Engineer: What is the target?

Analyst: A Coccolithovirus protein with a lipocalin/cytosolic fatty-acid binding domain. The structures and binding outcomes here are computational predictions, not assay results.

Engineer: The target sequence is MPGLKPTRGKNSLGYYSSSSDDDDSSVTVRKKVLPVDKVDLNSYMGKWYQVYTSLSPLLTFELGGRNTTAVYTKTDRPDVIAVLNRNEPSYLPAQEIRGWARASGNRPGVFHVTLGAGAASDAEHAVFRAPGNYWIVALGPKDGNLYQWSVVTNSSKSQLYILCRNPQVFKETYEKEVLKLTTEMGFTTTWNRPRATEQSHD

The starting binder, 71 residues long, is SIRKFVVTPHDIKLRFAAFKIVKYQVENGDVSEETQREMARGMGYNDEDIEEIMEYAKIAKKIARKDIDAD

A model of the two together, with the target as the first chain:
Amino acid sequence: MPGLKPTRGKNSLGYYSSSSDDDDSSVTVRKKVLPVDKVDLNSYMGKWYQVYTSLSPLLTFELGGRNTTAVYTKTDRPDVIAVLNRNEPSYLPAQEIRGWARASGNRPGVFHVTLGAGAASDAEHAVFRAPGNYWIVALGPKDGNLYQWSVVTNSSKSQLYILCRNPQVFKETYEKEVLKLTTEMGFTTTWNRPRATEQSHD
Amino acid sequence: SIRKFVVTPHDIKLRFAAFKIVKYQVENGDVSEETQREMARGMGYNDEDIEEIMEYAKIAKKIARKDIDAD
């Protein structure tokens, strides 16, 4: 319930829609989403299970994988987070992608994630390239000092990730609300809509 | 223990090249493997990288077809 702001962003898709026809849902006005303006970083750390992603990450970073997880760990740099992504692709061995997330400095919900850097890279070399590629646009309630779910996109809204702490709890308690929220945010096209990620340990 | 494949920045770059080829086919219809190789060559990849891109594109296409058919 906290974290969503339904205010207009920089890249309003409504500019490209000319439809006033109420019965033609194929011509849609896109709402601009904004990153959350407050993140308790300690409450964002730890293990996340991906329960949904859009088609672009599914076909690239993940290669159709199941059991996709991310572990975020603080570093000696307050503005840099260590990232470890794991999944089990359908047609390749289980894979691991390491990287860094560098905070924007002035937008608390915005980071720049660099993946594939390997564990040998120092956190000092993490970069932030404006406007960032990891925008937290909605955060769930805390339980045990941990945010229970997160909705993440990139600046162009071509990539979507829905993360949770427990897939079964998410399915039972939050899923309907969060999927409705992503629909209202405009994640409704073939390329950006949420697609379920299998979590076989739930 | 779990066997892991560590993904490098180069691997990610090749996967995105493959994604562009698959996206083109989803939007415009399938093209021959020769055309797909020409697309990768046009992106600037050498023959070794092109073969890896083709393998990623086959995987991505299977996943995309399965996902679209489920819709």

Where does it sit?

Analyst: On the target's short helix and loop spanning Leu55 to Gly64, the stretch from Tyr91 to Ile97, Leu115 and Gly116, and a loop bearing Trp191, Arg193 and Arg195.

Engineer: Is phenylalanine in place of Ile12, in the binder's first helix, a neutral swap?

Analyst: Yes, it is predicted to be neutral. The ring keeps isoleucine's contacts with the target's Phe61 and Leu115 and adds Ile97, so this greasy patch seems to accept either side chain.

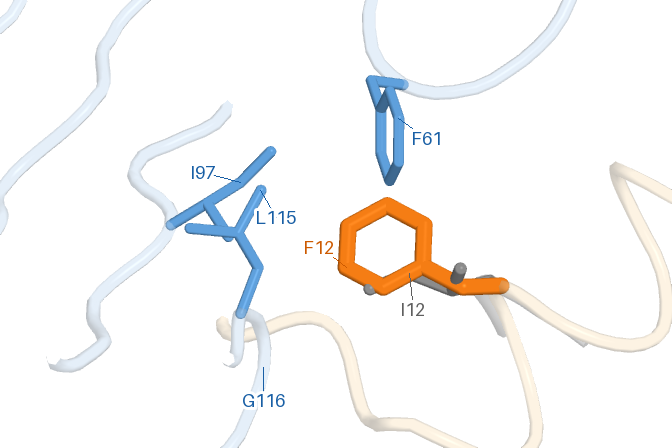
Phenylalanine in place of Ile12 near the target's Phe61, Ile97 and Leu115, with the old side chain gray, the new orange and target residues blue. Dashes in these pictures mark polar contacts in a single prediction; the text follows the consensus of the predictions, so the two can differ.

Engineer: Would a mutant with aspartate in place of Phe5, alanine in place of Glu48 and valine in place of Ile63 bind less well than the current lead?

Analyst: No, about as well, by prediction. In the opening loop, Asp5 loses backbone hydrogen bonds to the target's Ala94 and Glu96. In the third helix, Val63 trades the target's Leu63 for Tyr91, while position 48 makes no steady contact either way.

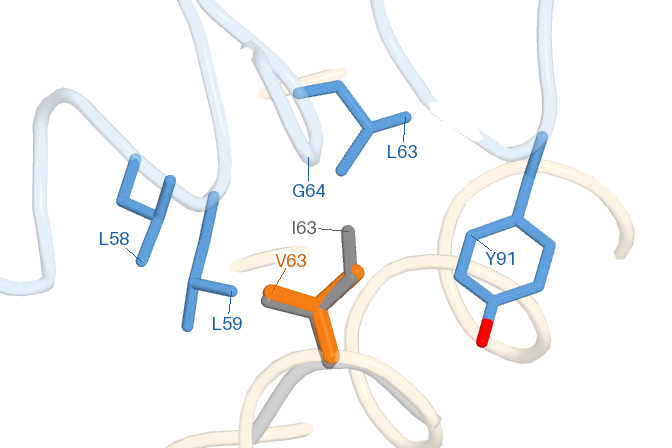
Valine in place of Ile63, with the target's Leu58, Leu59, Leu63 and Tyr91.

Engineer: With alanine in place of Val7, leucine in place of Phe19 and tyrosine in place of Ile59, would binding get stronger?

Analyst: No, predicted binding weakens sharply, and the binder sits differently. Ala7 loses the target's Gln95, Glu96 and Ile97, Leu19 misses Trp191, and Tyr59 leaves Tyr91 and Leu92. Three hydrophobic contact points suffer together, so none can be singled out.

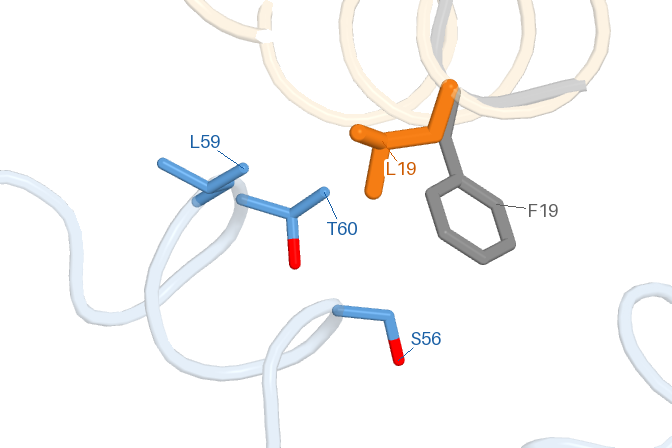
Leucine in place of Phe19 near the target's Ser56, Leu59 and Thr60, with the old binder laid onto the new pose.

Engineer: Does valine in place of Ile59, alone, bind more tightly?

Analyst: No, modelled binding is essentially unchanged. The shorter side chain keeps the target's Tyr91 but loses Leu92, a contact that appears dispensable.

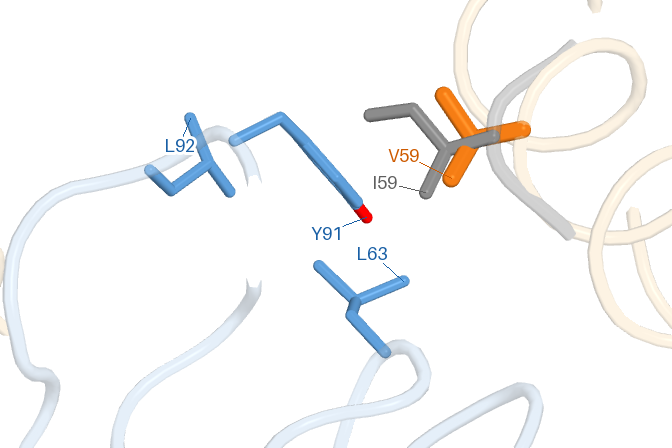
Valine in place of Ile59, with the target's Leu63, Tyr91 and Leu92.

Engineer: Is it neutral to put glutamine in place of Glu27, phenylalanine in place of Ile59 and methionine in place of Asp71?

Analyst: Yes, neutral in the predictions. Gln27 still rests against the target's Trp191, without the hydrogen bond, and Phe59 exchanges Tyr91 for Leu63. At the binder's tail, uncharged Met71 gives up salt bridges to the target's Arg193 and Arg195. These polar links may be too exposed to water to contribute much.

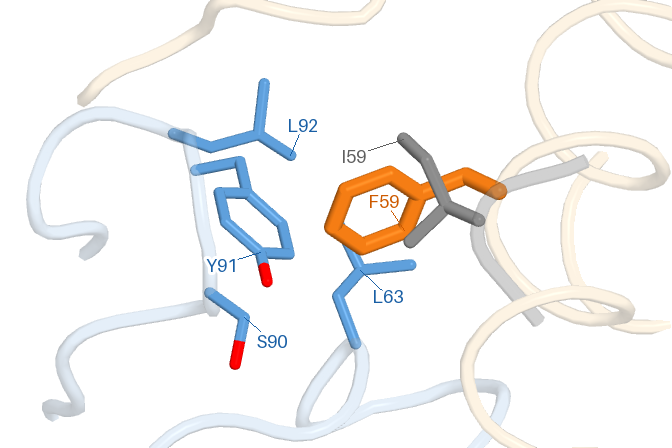
Phenylalanine in place of Ile59, with the target's Leu63, Tyr91 and Leu92.

Engineer: Would leucine in place of Val7, histidine in place of Arg15 and phenylalanine in place of Lys23 bind less well?

Analyst: Yes, far less well, by prediction. Leu7 and Phe23 preserve their positions' contacts. In the first helix, Arg15 hydrogen-bonds to the target's Gln95 and the backbone of Thr60 and Phe61, whereas the shorter histidine keeps only the Thr60 bond. That is a plausible cause, though not isolated here.

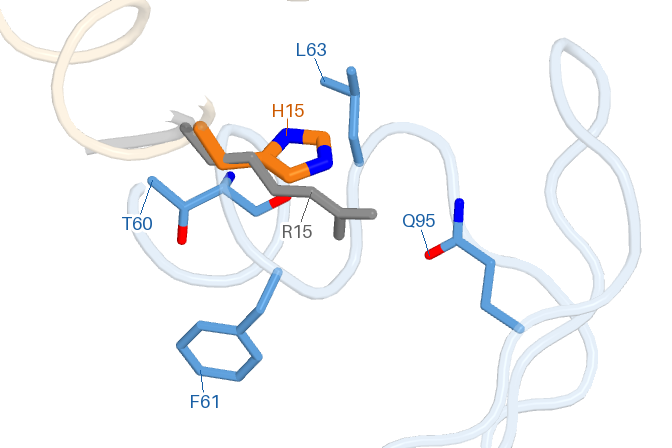
Histidine in place of Arg15, with the target's Thr60, Phe61 and Gln95.

Engineer: If the binder carried glutamate in place of Lys4, glycine in place of Ile12 and glutamine in place of Arg15, would binding strengthen?

Analyst: No, it is expected to weaken greatly, and the pose shifts. Gln15 makes none of arginine's hydrogen bonds, and Gly12 has no side chain to cover the target's Phe61 and Leu115. Glu4 merely trades one like-charged target neighbour, Arg86, for another, Glu96.

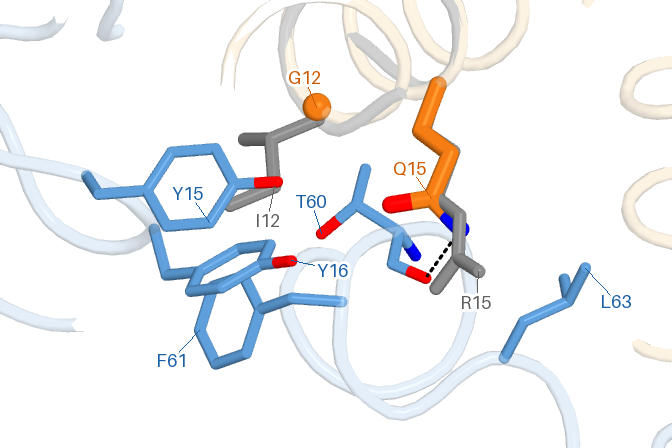
Glutamine in place of Arg15 and glycine in place of Ile12 near the target's Thr60, Phe61 and Leu63, with the old binder laid onto the new pose.

Engineer: Does lysine in place of Arg15, by itself, bind more tightly?

Analyst: No, predicted binding is much weaker. Lysine keeps the charge, the packing and the bond to the target's Gln95, but loses both backbone bonds to Thr60 and Phe61. This single swap suggests that the site needs arginine's flat guanidinium group, which can donate to several oxygens at once.

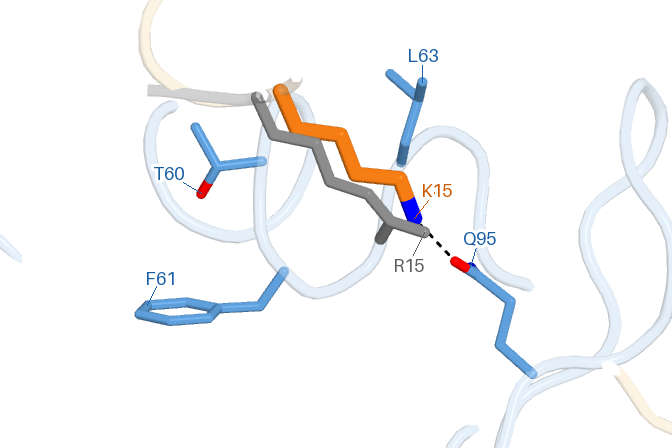
Lysine in place of Arg15, with the target's Thr60, Phe61 and Gln95.

Engineer: Are leucine in place of Phe5, alanine in place of Arg15 and arginine in place of Lys23 neutral together?

Analyst: No, they are predicted to be very detrimental. Ala15 touches the target's Thr60 without any hydrogen bond, Leu5 only grazes the stretch from Ala94 to Glu96, and Arg23 stays on Trp191. Given the lysine result, losing Arg15 could be explanation enough.

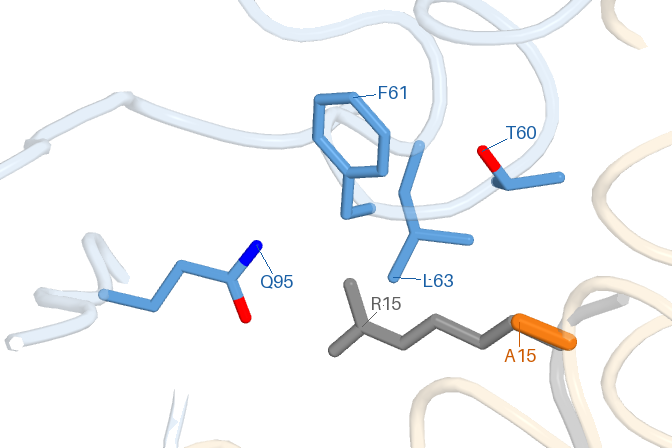
Alanine in place of Arg15, with the target's Thr60, Phe61 and Gln95.

Engineer: Would arginine in place of Lys62, in the third helix, bind less well?

Analyst: No, about as well in the model. Both lie against the target's Tyr91, and arginine adds a hydrogen bond to it. That bond may simply replace one with water.

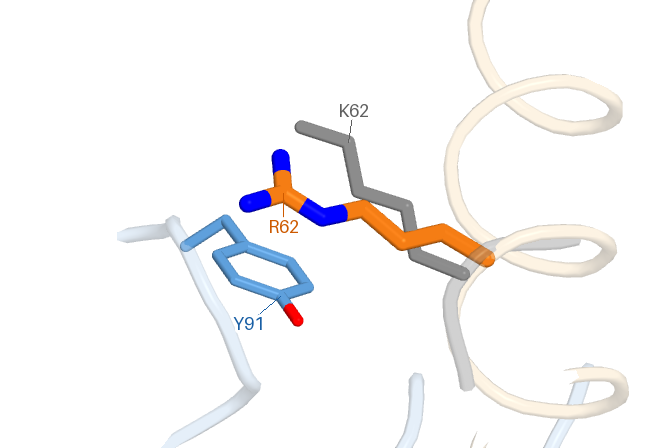
Arginine in place of Lys62, with the target's Tyr91.

Engineer: Would leucine in place of Ile59, tyrosine in place of Ala60 and phenylalanine in place of Ile63 strengthen binding?

Analyst: No, computed binding drops steeply. Tyr60 gains a hydrogen bond to the backbone of the target's Leu59, but Phe63 loses the target's Leu58 and Leu63, and the binder's Leu59 leaves Tyr91 and Leu92. Two new rings may crowd this closely fitting helix face.

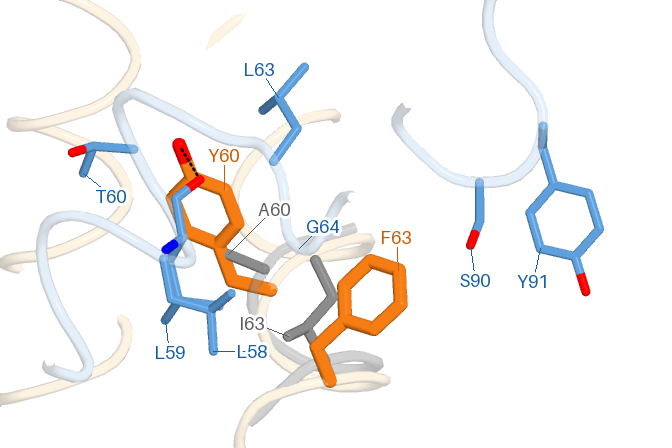
Phenylalanine in place of Ile63 and tyrosine in place of Ala60, with the target's Leu58, Leu59 and Leu63.

Engineer: Does a mutant with aspartate in place of Phe19, arginine in place of Glu27 and glycine in place of Asp71 bind more tightly?

Analyst: No, predicted binding is weaker. Asp19 loses the target's Ser56 and Trp191 and puts a charge against greasy Leu59. Arg27 drops the hydrogen bond to Trp191, and Gly71 the salt bridges. Those polar links were lost harmlessly before, so I suspect the missing ring.

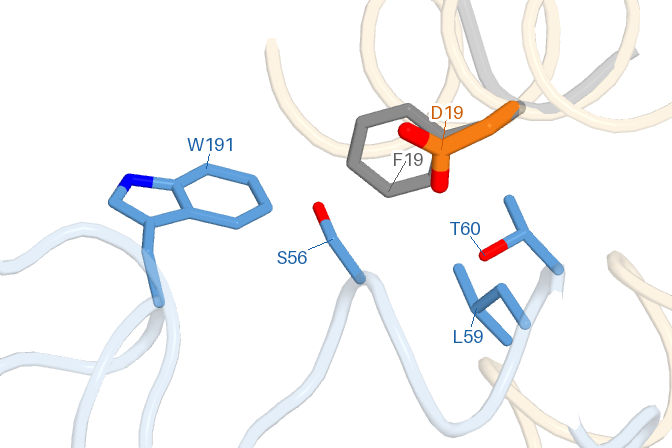
Aspartate in place of Phe19, with the target's Ser56, Leu59, Thr60 and Trp191.

Engineer: Is the combination of aspartate in place of Phe5, alanine in place of Pro9 and valine in place of Ile63 neutral?

Analyst: No, it is predicted to be beneficial, and this mutant replaces the starting binder as the current lead. Unlike proline, Ala9 has a backbone NH to donate, and it forms a backbone hydrogen bond with the target's Ala117. Asp5 keeps its bond to the target's Glu96, Val63 reaches Tyr91, and the binder's Ile2 and Arg3 engage Leu92 and Tyr91. The other two swaps were neutral alongside Ala48, which points to Ala9, though it never appears alone.

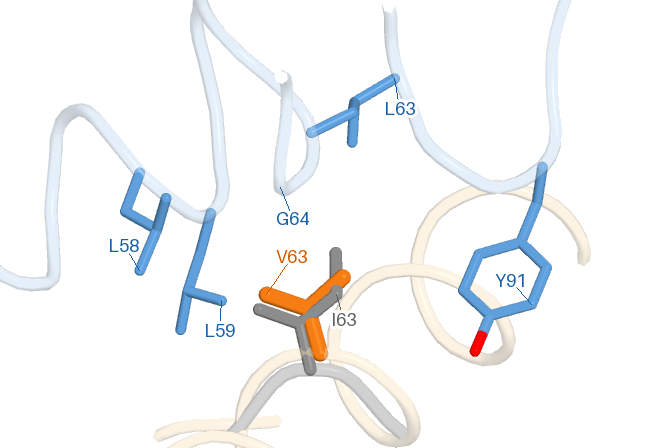
Valine in place of Ile63, with the target's Leu58, Leu59, Gly64 and Tyr91.

Engineer: Would alanine in place of Phe16, phenylalanine in place of Tyr56 and alanine in place of Asp71 bind less well than this new lead?

Analyst: Yes, much less well, by prediction. Phe16, in the first helix, covers the target's Thr60 and Phe61, whereas alanine scarcely reaches Thr60. Phe56 still meets the target's Leu63, and Ala71 loses a salt bridge that seemed expendable earlier. The lost ring is the likeliest cause.

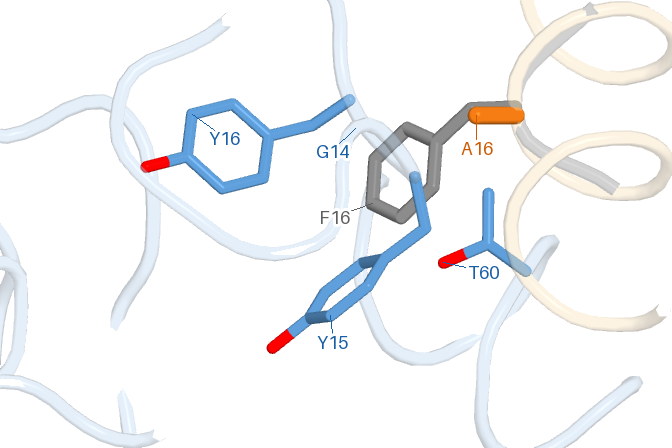
Alanine in place of Phe16 near the target's Thr60, with the old binder laid onto the new pose.

Engineer: With asparagine in place of Arg3, leucine in place of Phe16 and leucine in place of Ala60, would binding get stronger?

Analyst: No, it is predicted to weaken greatly. Leu16 keeps the target's Thr60 but misses Phe61, Asn3 loses the backbone bond to Tyr91, and bulkier Leu60 gains no partners. Either the missing ring or crowding at position 60 could explain it.

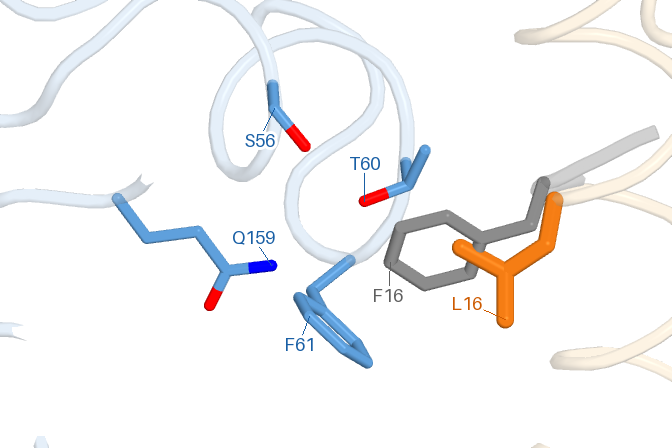
Leucine in place of Phe16, with the target's Thr60 and Phe61.

Engineer: Do methionine in place of Val6, arginine in place of Lys23 and valine in place of Ala64 give tighter binding?

Analyst: No, expected binding is essentially unchanged. Met6 picks up the target's Arg98 and Ala117, Val64 adds Leu55, and Arg23 lies on Trp191 as lysine does. Arg3 loses its bond to the target's Tyr91, so gains and losses may cancel.

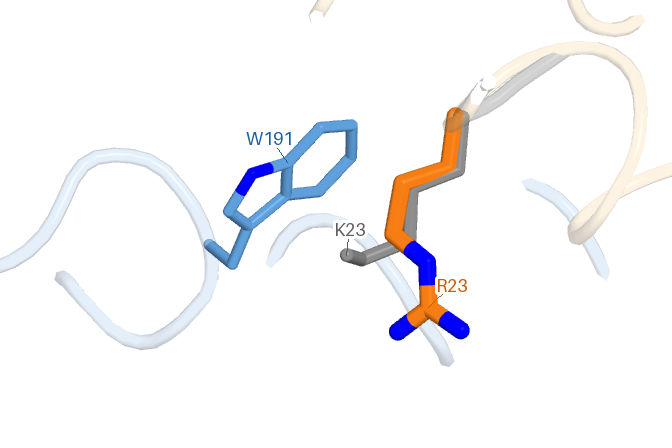
Arginine in place of Lys23, with the target's Trp191.

Engineer: Is valine in place of Asp67, late in the third helix, neutral?

Analyst: No, it improves predicted binding and is carried forward. Valine gives up the salt bridge to the target's Arg195 but still touches that residue and gains Leu55. The binder's Ile68 also settles against the target's Leu55 and Thr190. Covering that leucine seems worth more than the charge pair.

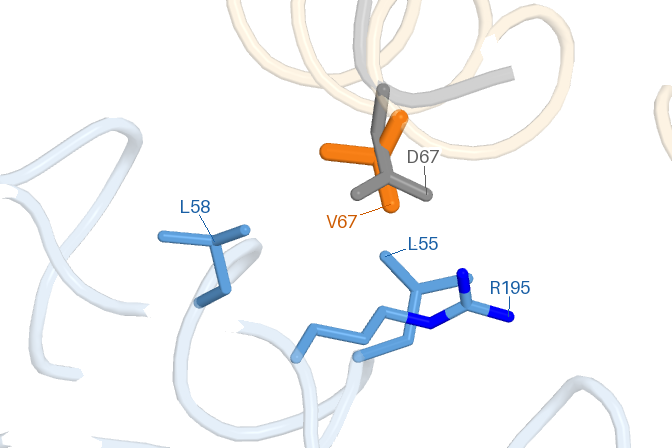
Valine in place of Asp67, with the target's Leu55, Leu58 and Arg195.

Engineer: Which design is best overall?

Analyst: That one, with Asp5, Ala9, Val63 and Val67. It is predicted to bind far better than the starting binder, with a confidently modelled interface.

Its sequence is SIRKDVVTAHDIKLRFAAFKIVKYQVENGDVSEETQREMARGMGYNDEDIEEIMEYAKIAKKVARKVIDAD

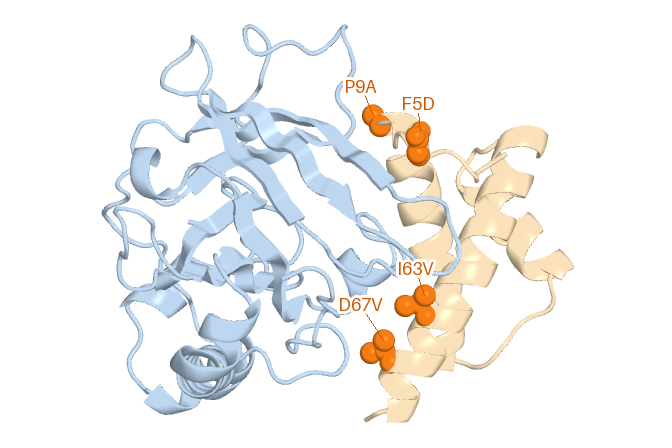
The final complex, with the target pale blue, the binder pale orange and side chains that differ from the start as orange spheres.

Engineer: So what does this target want from a binder?

Analyst: The predictions most clearly favor arginine at binder position 15, bonded to the target's backbone at Thr60 and Phe61. Even lysine is a poor substitute. Mutants with several swaps suggest keeping phenylalanine at 16 and 19, over the target's Phe61 and Trp191, and hydrophobic side chains at 7 and 12.

They also favor alanine at binder position 9 and compact nonpolar residues facing the target's leucines: alanine at 60 and valine at 63 and 67. Positions 59 and 62 tolerate some variation, and the polar links at 27 and 71 appear optional. They weigh against replacing Arg15, shrinking those two rings, putting a charge at 19 and adding bulk at 60 and 63.